Side-chain substitutions in a minibinder against a Nocardia TetR/AcrR family transcriptional regulator

Target sequence: MDGRTARAARNRQAVLDAALALMEEGNLQPTAQSVAERAGVATRSVFHHFADLESLYLDAAQTQIERHWLPLLRPVNGSLEQRIDGLLKLRAELYERISGTRRAAQLREHESPVLAERLGLSRAALRAHLRENLPELEELAPPAREAVFVAGAWETWEVLRRHQGLSIPAARAAVAATLTALIAGQRTDHT

Starting binder, 90 residues: SDEEEKEKIKKQARELIEYLEDIEKNNEPNLRAALEAVLMFFGPFKHRDDELGKKVKKLYDAAKDSLEDEEESDEDTIKKVVKRLREVVE

The site on this regulator is mostly helical. Its nonpolar residues include Ile65, Trp69, Leu70, Leu73 and Leu121, and its polar ones Gln62, Glu66, Glu132 and Asn133. The binder meets it with its first two helices and the loop between them. All structures and binding effects here are computed rather than measured.

Each variant makes one substitution in the template, the best binder so far, which is initially the starting design.

Q: Is glutamate in place of Met40 likely to make the binder stickier toward the target?

A: No, likely far less sticky. Met40, in the second helix, nestles against target Ile65, Trp69, Leu121 and Ser122. With glutamate, the complex cannot be modelled reliably, probably because burying a charge among largely nonpolar neighbours is costly.

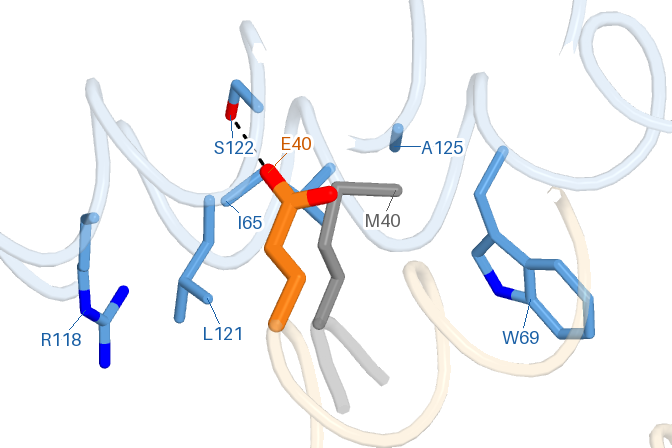
Glutamate (orange) in place of Met40 (gray), with target residues in blue, including Ile65, Trp69 and Leu121. Throughout, dashed lines are the polar contacts of just the one model drawn; the discussion ignores those that don't recur across predictions.

Q: Is the variant with arginine in place of Lys8 a stronger or weaker binder than the template?

A: Stronger, by prediction. Lys8, in the first helix, forms a salt bridge with target Glu66. Arginine bridges to both Glu66 and target Asp59, although it nears the like charge of target Arg12, and binder Phe41 gains contact with target Trp69. Arginine's broader charged group may help it span the acids. Arg8 joins the template.

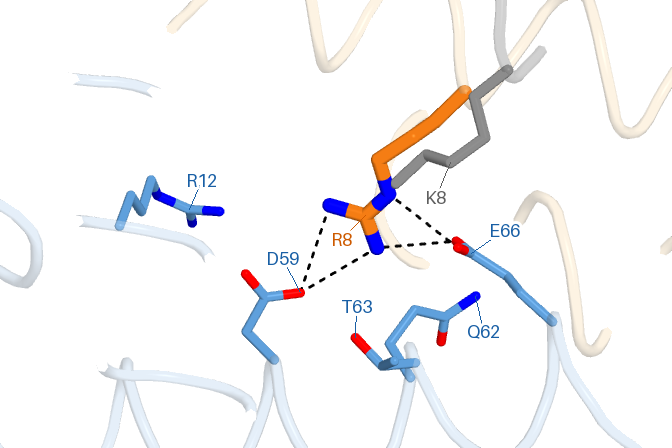
Arginine in place of Lys8, with target Arg12, Asp59 and Glu66.

Q: Does tyrosine in place of Asn30 make the binder stick better?

A: No, predicted binding is far worse. In the loop, Asn30 hydrogen-bonds to target Asn133 and the backbone of target Leu73. Tyrosine keeps the Asn133 bond but trades Leu73 for the backbone of target Val76, while binder Pro29 loses target Pro75 and Glu132. The bulky ring probably displaces a closely fitted loop.

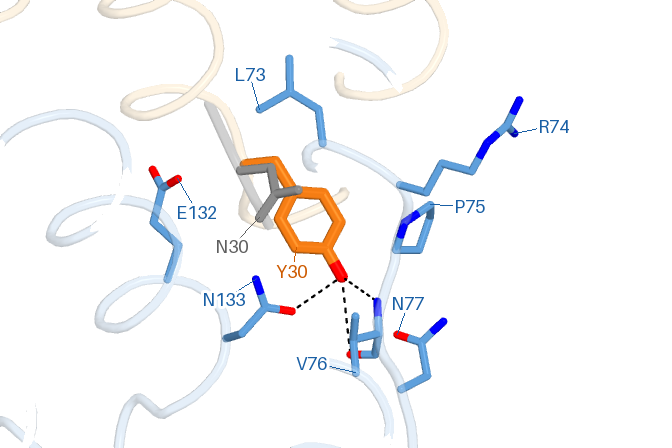
Tyrosine in place of Asn30, with target Leu73, Pro75, Val76 and Asn133.

Q: Is isoleucine in place of Phe41 likely to make the binder stickier?

A: No, likely unchanged. Phe41, in the second helix, lies against target Ile65, Trp69 and Leu70. Isoleucine keeps only the backbone hydrogen bond to target Gln62, and binder Arg8 loses target Asp59. The contacts do not explain why this costs so little. Phe41 stays.

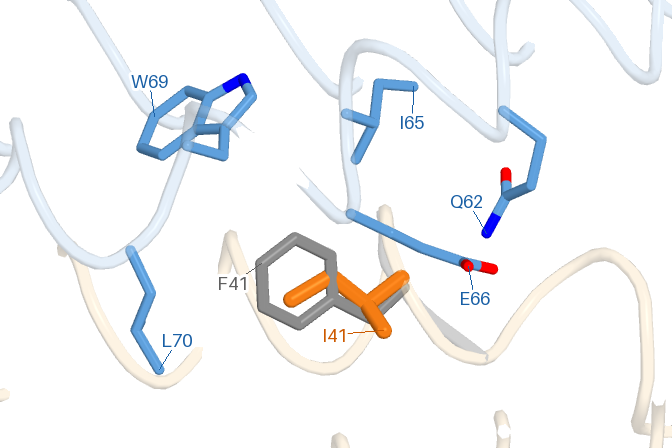
Isoleucine in place of Phe41, with target Gln62, Ile65, Trp69 and Leu70.

Q: Is the variant with tyrosine in place of Met40 stronger or weaker than the template?

A: Weaker, as modelled. Tyrosine retains target Ile65 and Leu121 and adds Arg118, but gives up Trp69 and Ser122. Binder Phe41 also exchanges target Leu70 for Glu66. A rigid ring with a polar tip seems to fit here less well than an aliphatic chain.

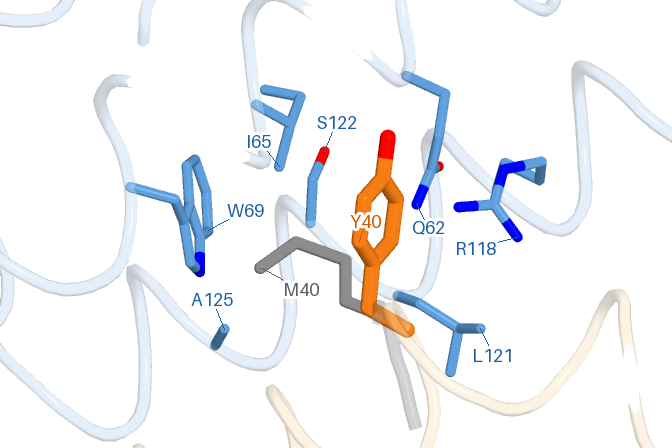
Tyrosine in place of Met40, with target Ile65, Trp69, Arg118 and Leu121.

Q: In your view, does valine in place of Glu36 improve binding?

A: No, predicted binding stays roughly where it is. Glu36, in the second helix, rests on target Ala124 and Ala125. Valine keeps both and adds target Leu121, but removing the charge and gaining this contact is apparently not enough.

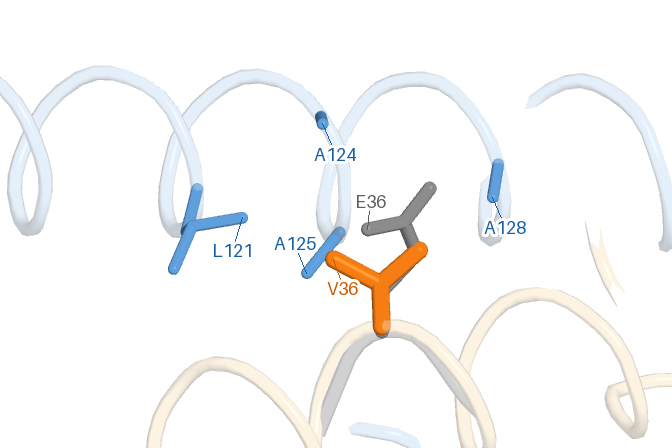
Valine in place of Glu36, with target Leu121, Ala124 and Ala125.

Q: Is glycine in place of Ser1 likely to make the binder stickier?

A: No, likely unchanged. Serine, at the tip of the chain, only grazes target Arg12, and glycine makes no lasting contact, so little appears to be at stake.

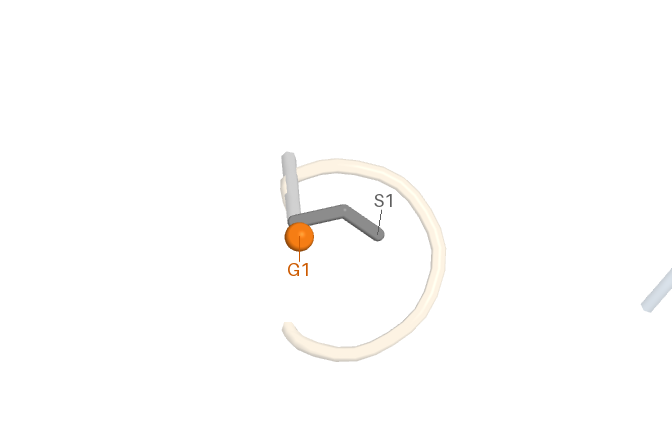
Glycine in place of Ser1, with no target residue near enough to draw.

Q: Does tyrosine in place of Glu36 give a stronger or weaker binder?

A: Stronger, by prediction. Tyrosine covers target Ala124 and Ala125, as glutamate does, and extends to Ala128. Small alanines plausibly leave a flat surface that a ring covers better than valine can. The gain comes even though binder Ala33 loses Ala128, and binder Pro29 and Asn30 lose target Pro75. Tyr36 joins the template.

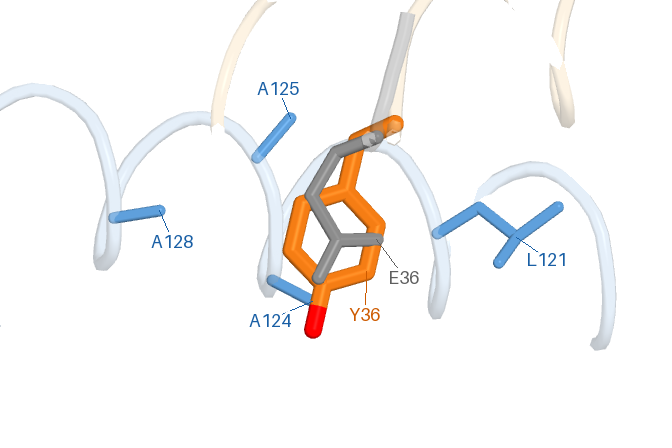
Tyrosine in place of Glu36, with target Ala124, Ala125 and Ala128.

Q: Does histidine in place of Phe45 help the binder stick?

A: No, computed binding holds about level. Either ring at this second-helix position only brushes target Glu66. Shifts elsewhere may cancel: for example, binder Gln12 gains a hydrogen bond to Glu66, while binder Arg8 loses its bridge to target Asp59.

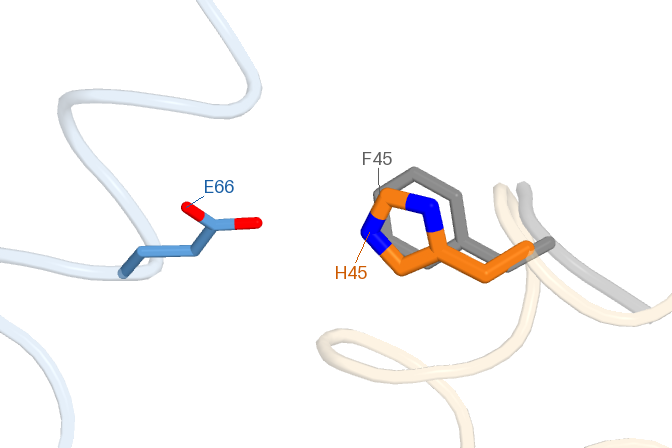
Histidine in place of Phe45, with target Glu66.

Q: Is valine in place of Ala34 likely to make the binder stickier?

A: No, likely unchanged. Like alanine, valine only skims target Leu73 from the second helix, so its extra bulk adds no real packing. Binder Arg8 loses target Asp59 and binder Leu16 loses target Leu70, without evident cost.

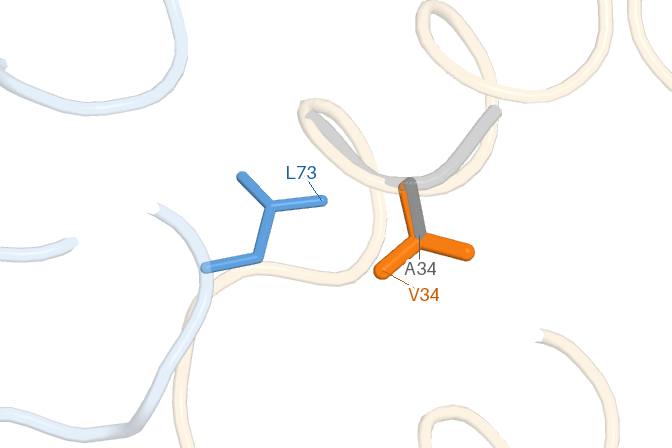
Valine in place of Ala34, with target Leu73.

Q: Is the variant with leucine in place of Ala37 stronger or weaker than the template?

A: Stronger, as modelled. Ala37, in the second helix, scarcely reaches target Trp69 and Leu70. Leucine presses against both and against target Leu73, probably filling a nonpolar gap. Nearby, binder Ala34 gains target Leu73 and binder Met40 gains target Ile65, though Arg8's bridge to target Asp59 goes. Leu37 joins the template.

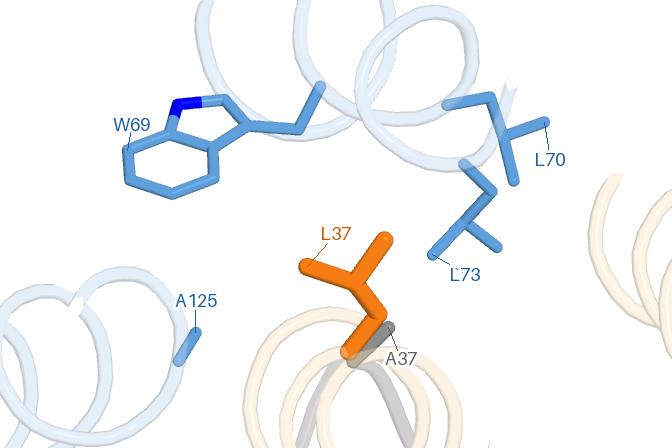
Leucine in place of Ala37, with target Trp69, Leu70 and Leu73.

Q: Does leucine in place of Met40 make the binder stick better?

A: No, predicted binding is about the same. Leucine keeps target Ile65 and Leu121 and loses Trp69 and Ser122, while its backbone hydrogen-bonds to target Gln62 and Arg118. Being nonpolar and aliphatic may let it serve where glutamate and tyrosine do not. Met40 stays.

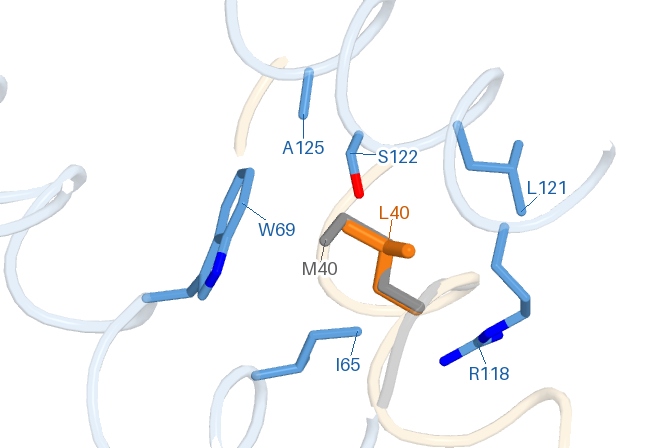
Leucine in place of Met40, with target Ile65, Trp69, Arg118 and Leu121.

Q: Is lysine in place of Leu39 likely to make the binder stickier?

A: No, likely unchanged. Both side chains lean on target Leu121 from the second helix. Lysine's carbon chain presumably supplies the contact while its charge stays in water.

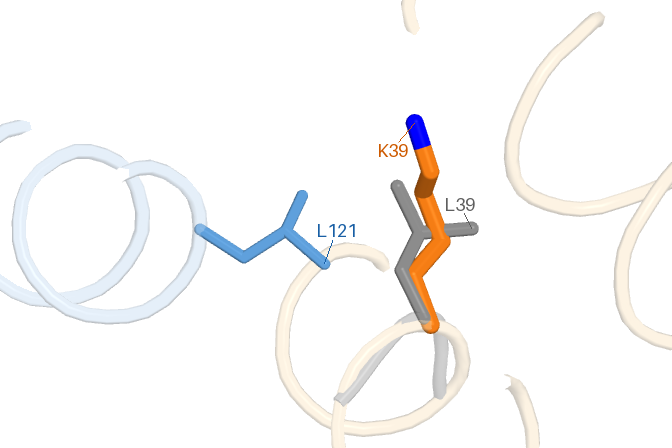
Lysine in place of Leu39, with target Leu121.

Q: Does serine in place of Pro44 give a stronger or weaker binder?

A: Neither, it is predicted to be on par with the template. Pro44, in the second helix, sits against target Gln62. Serine instead hydrogen-bonds to Gln62 and target Arg118, and binder Phe45 gains contact with Gln62. The new bonds may merely replace bonds to water.

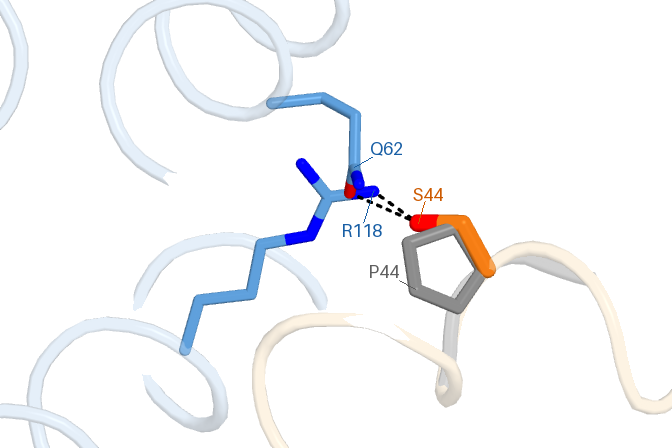
Serine in place of Pro44, with target Gln62 and Arg118.

Q: Would you expect arginine in place of Glu28 to improve binding?

A: No, expected binding hardly moves. Either loop residue rests against target Pro75 without forming a salt bridge, which suggests why reversing the charge matters little.

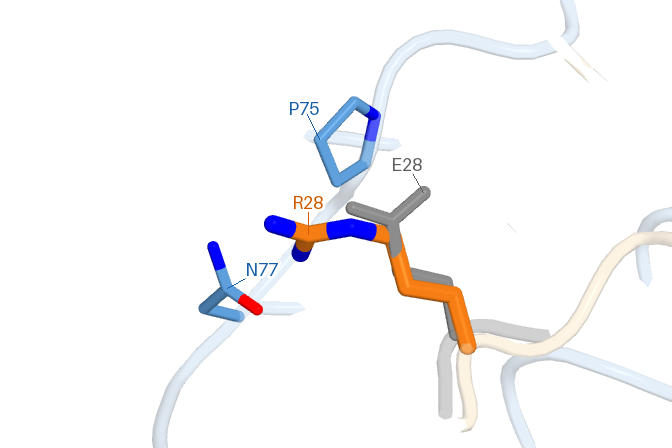
Arginine in place of Glu28, with target Pro75 and Asn77.

Q: Is leucine in place of Tyr19 likely to make the binder stickier?

A: No, likely unchanged. Tyr19, in the first helix, touches target Leu70 and Leu73, whereas leucine reaches only Leu73. Binder Leu16 also loses Leu70, and binder Ala33 replaces Ala34 against Leu73. The remaining nonpolar packing may suffice.

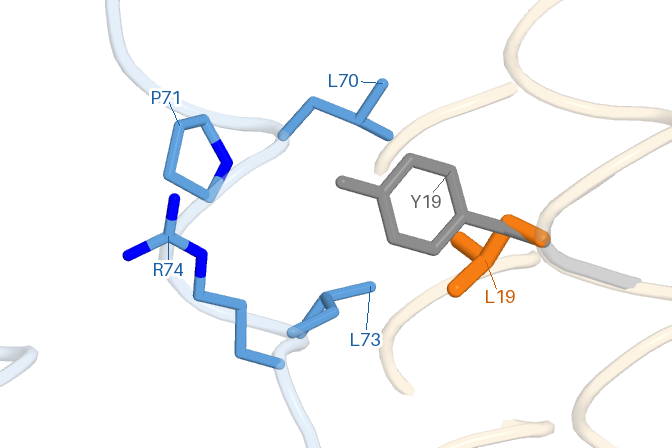
Leucine in place of Tyr19, with target Leu70 and Leu73.

Q: Is the variant with serine in place of Arg8 stronger or weaker than the template?

A: Neither, by prediction. Serine gives up the salt bridge to target Glu66 and hardly reaches it. Arginine may matter less now that its bridge to target Asp59 is gone, but other variants lose that bridge harmlessly, so the contacts do not fully explain its earlier benefit. Arg8 stays.

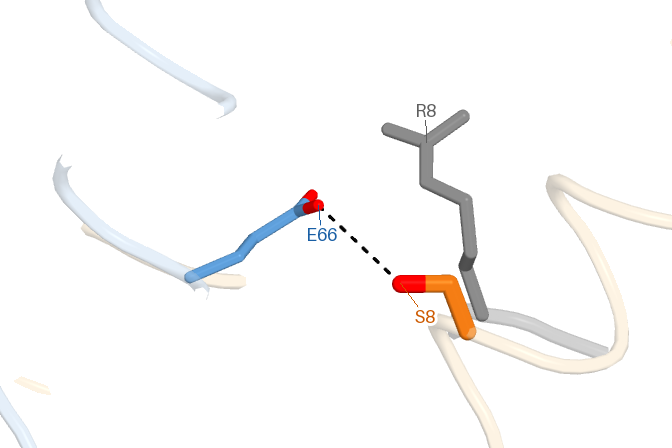
Serine in place of Arg8, with target Glu66.

The best design carries arginine in place of Lys8, tyrosine in place of Glu36 and leucine in place of Ala37. It is predicted to bind far better than the start, with a confidently modelled interface.

Its sequence: SDEEEKERIKKQARELIEYLEDIEKNNEPNLRAALYLVLMFFGPFKHRDDELGKKVKKLYDAAKDSLEDEEESDEDTIKKVVKRLREVVE

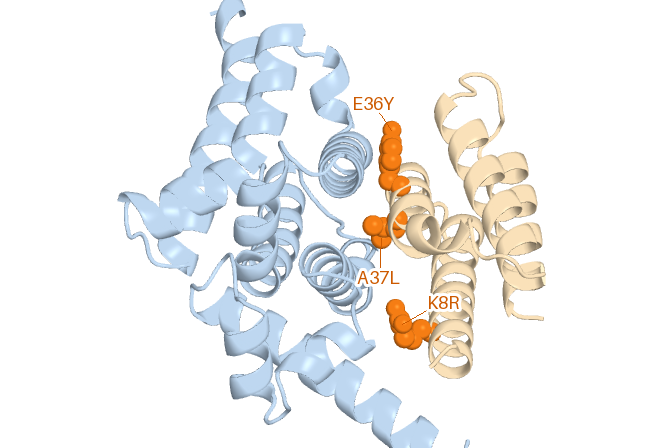
The final complex, with the target pale blue, the binder pale orange and the substituted side chains as orange spheres.

Against this target, the predictions favor a second helix with well-fitted, largely nonpolar side chains: leucine at 37 against target Trp69, Leu70 and Leu73, tyrosine at 36 over the target's alanines, and methionine or leucine at 40 beside target Ile65 and Leu121. In the loop they favor compact, polar Asn30, bonded to target Leu73 and Asn133, while the backbone of binder residues 31 to 33 holds target Glu132. Arginine at 8, facing target Glu66, is preferred to lysine, though serine does about as well once Tyr36 and Leu37 are present.

Binder positions 1, 19, 28, 34, 39, 41, 44 and 45 tolerate the substitutions tried, without predicted gain. The predictions argue against tyrosine at 40 and, most strongly, against a negative charge at 40 or a bulky ring at 30.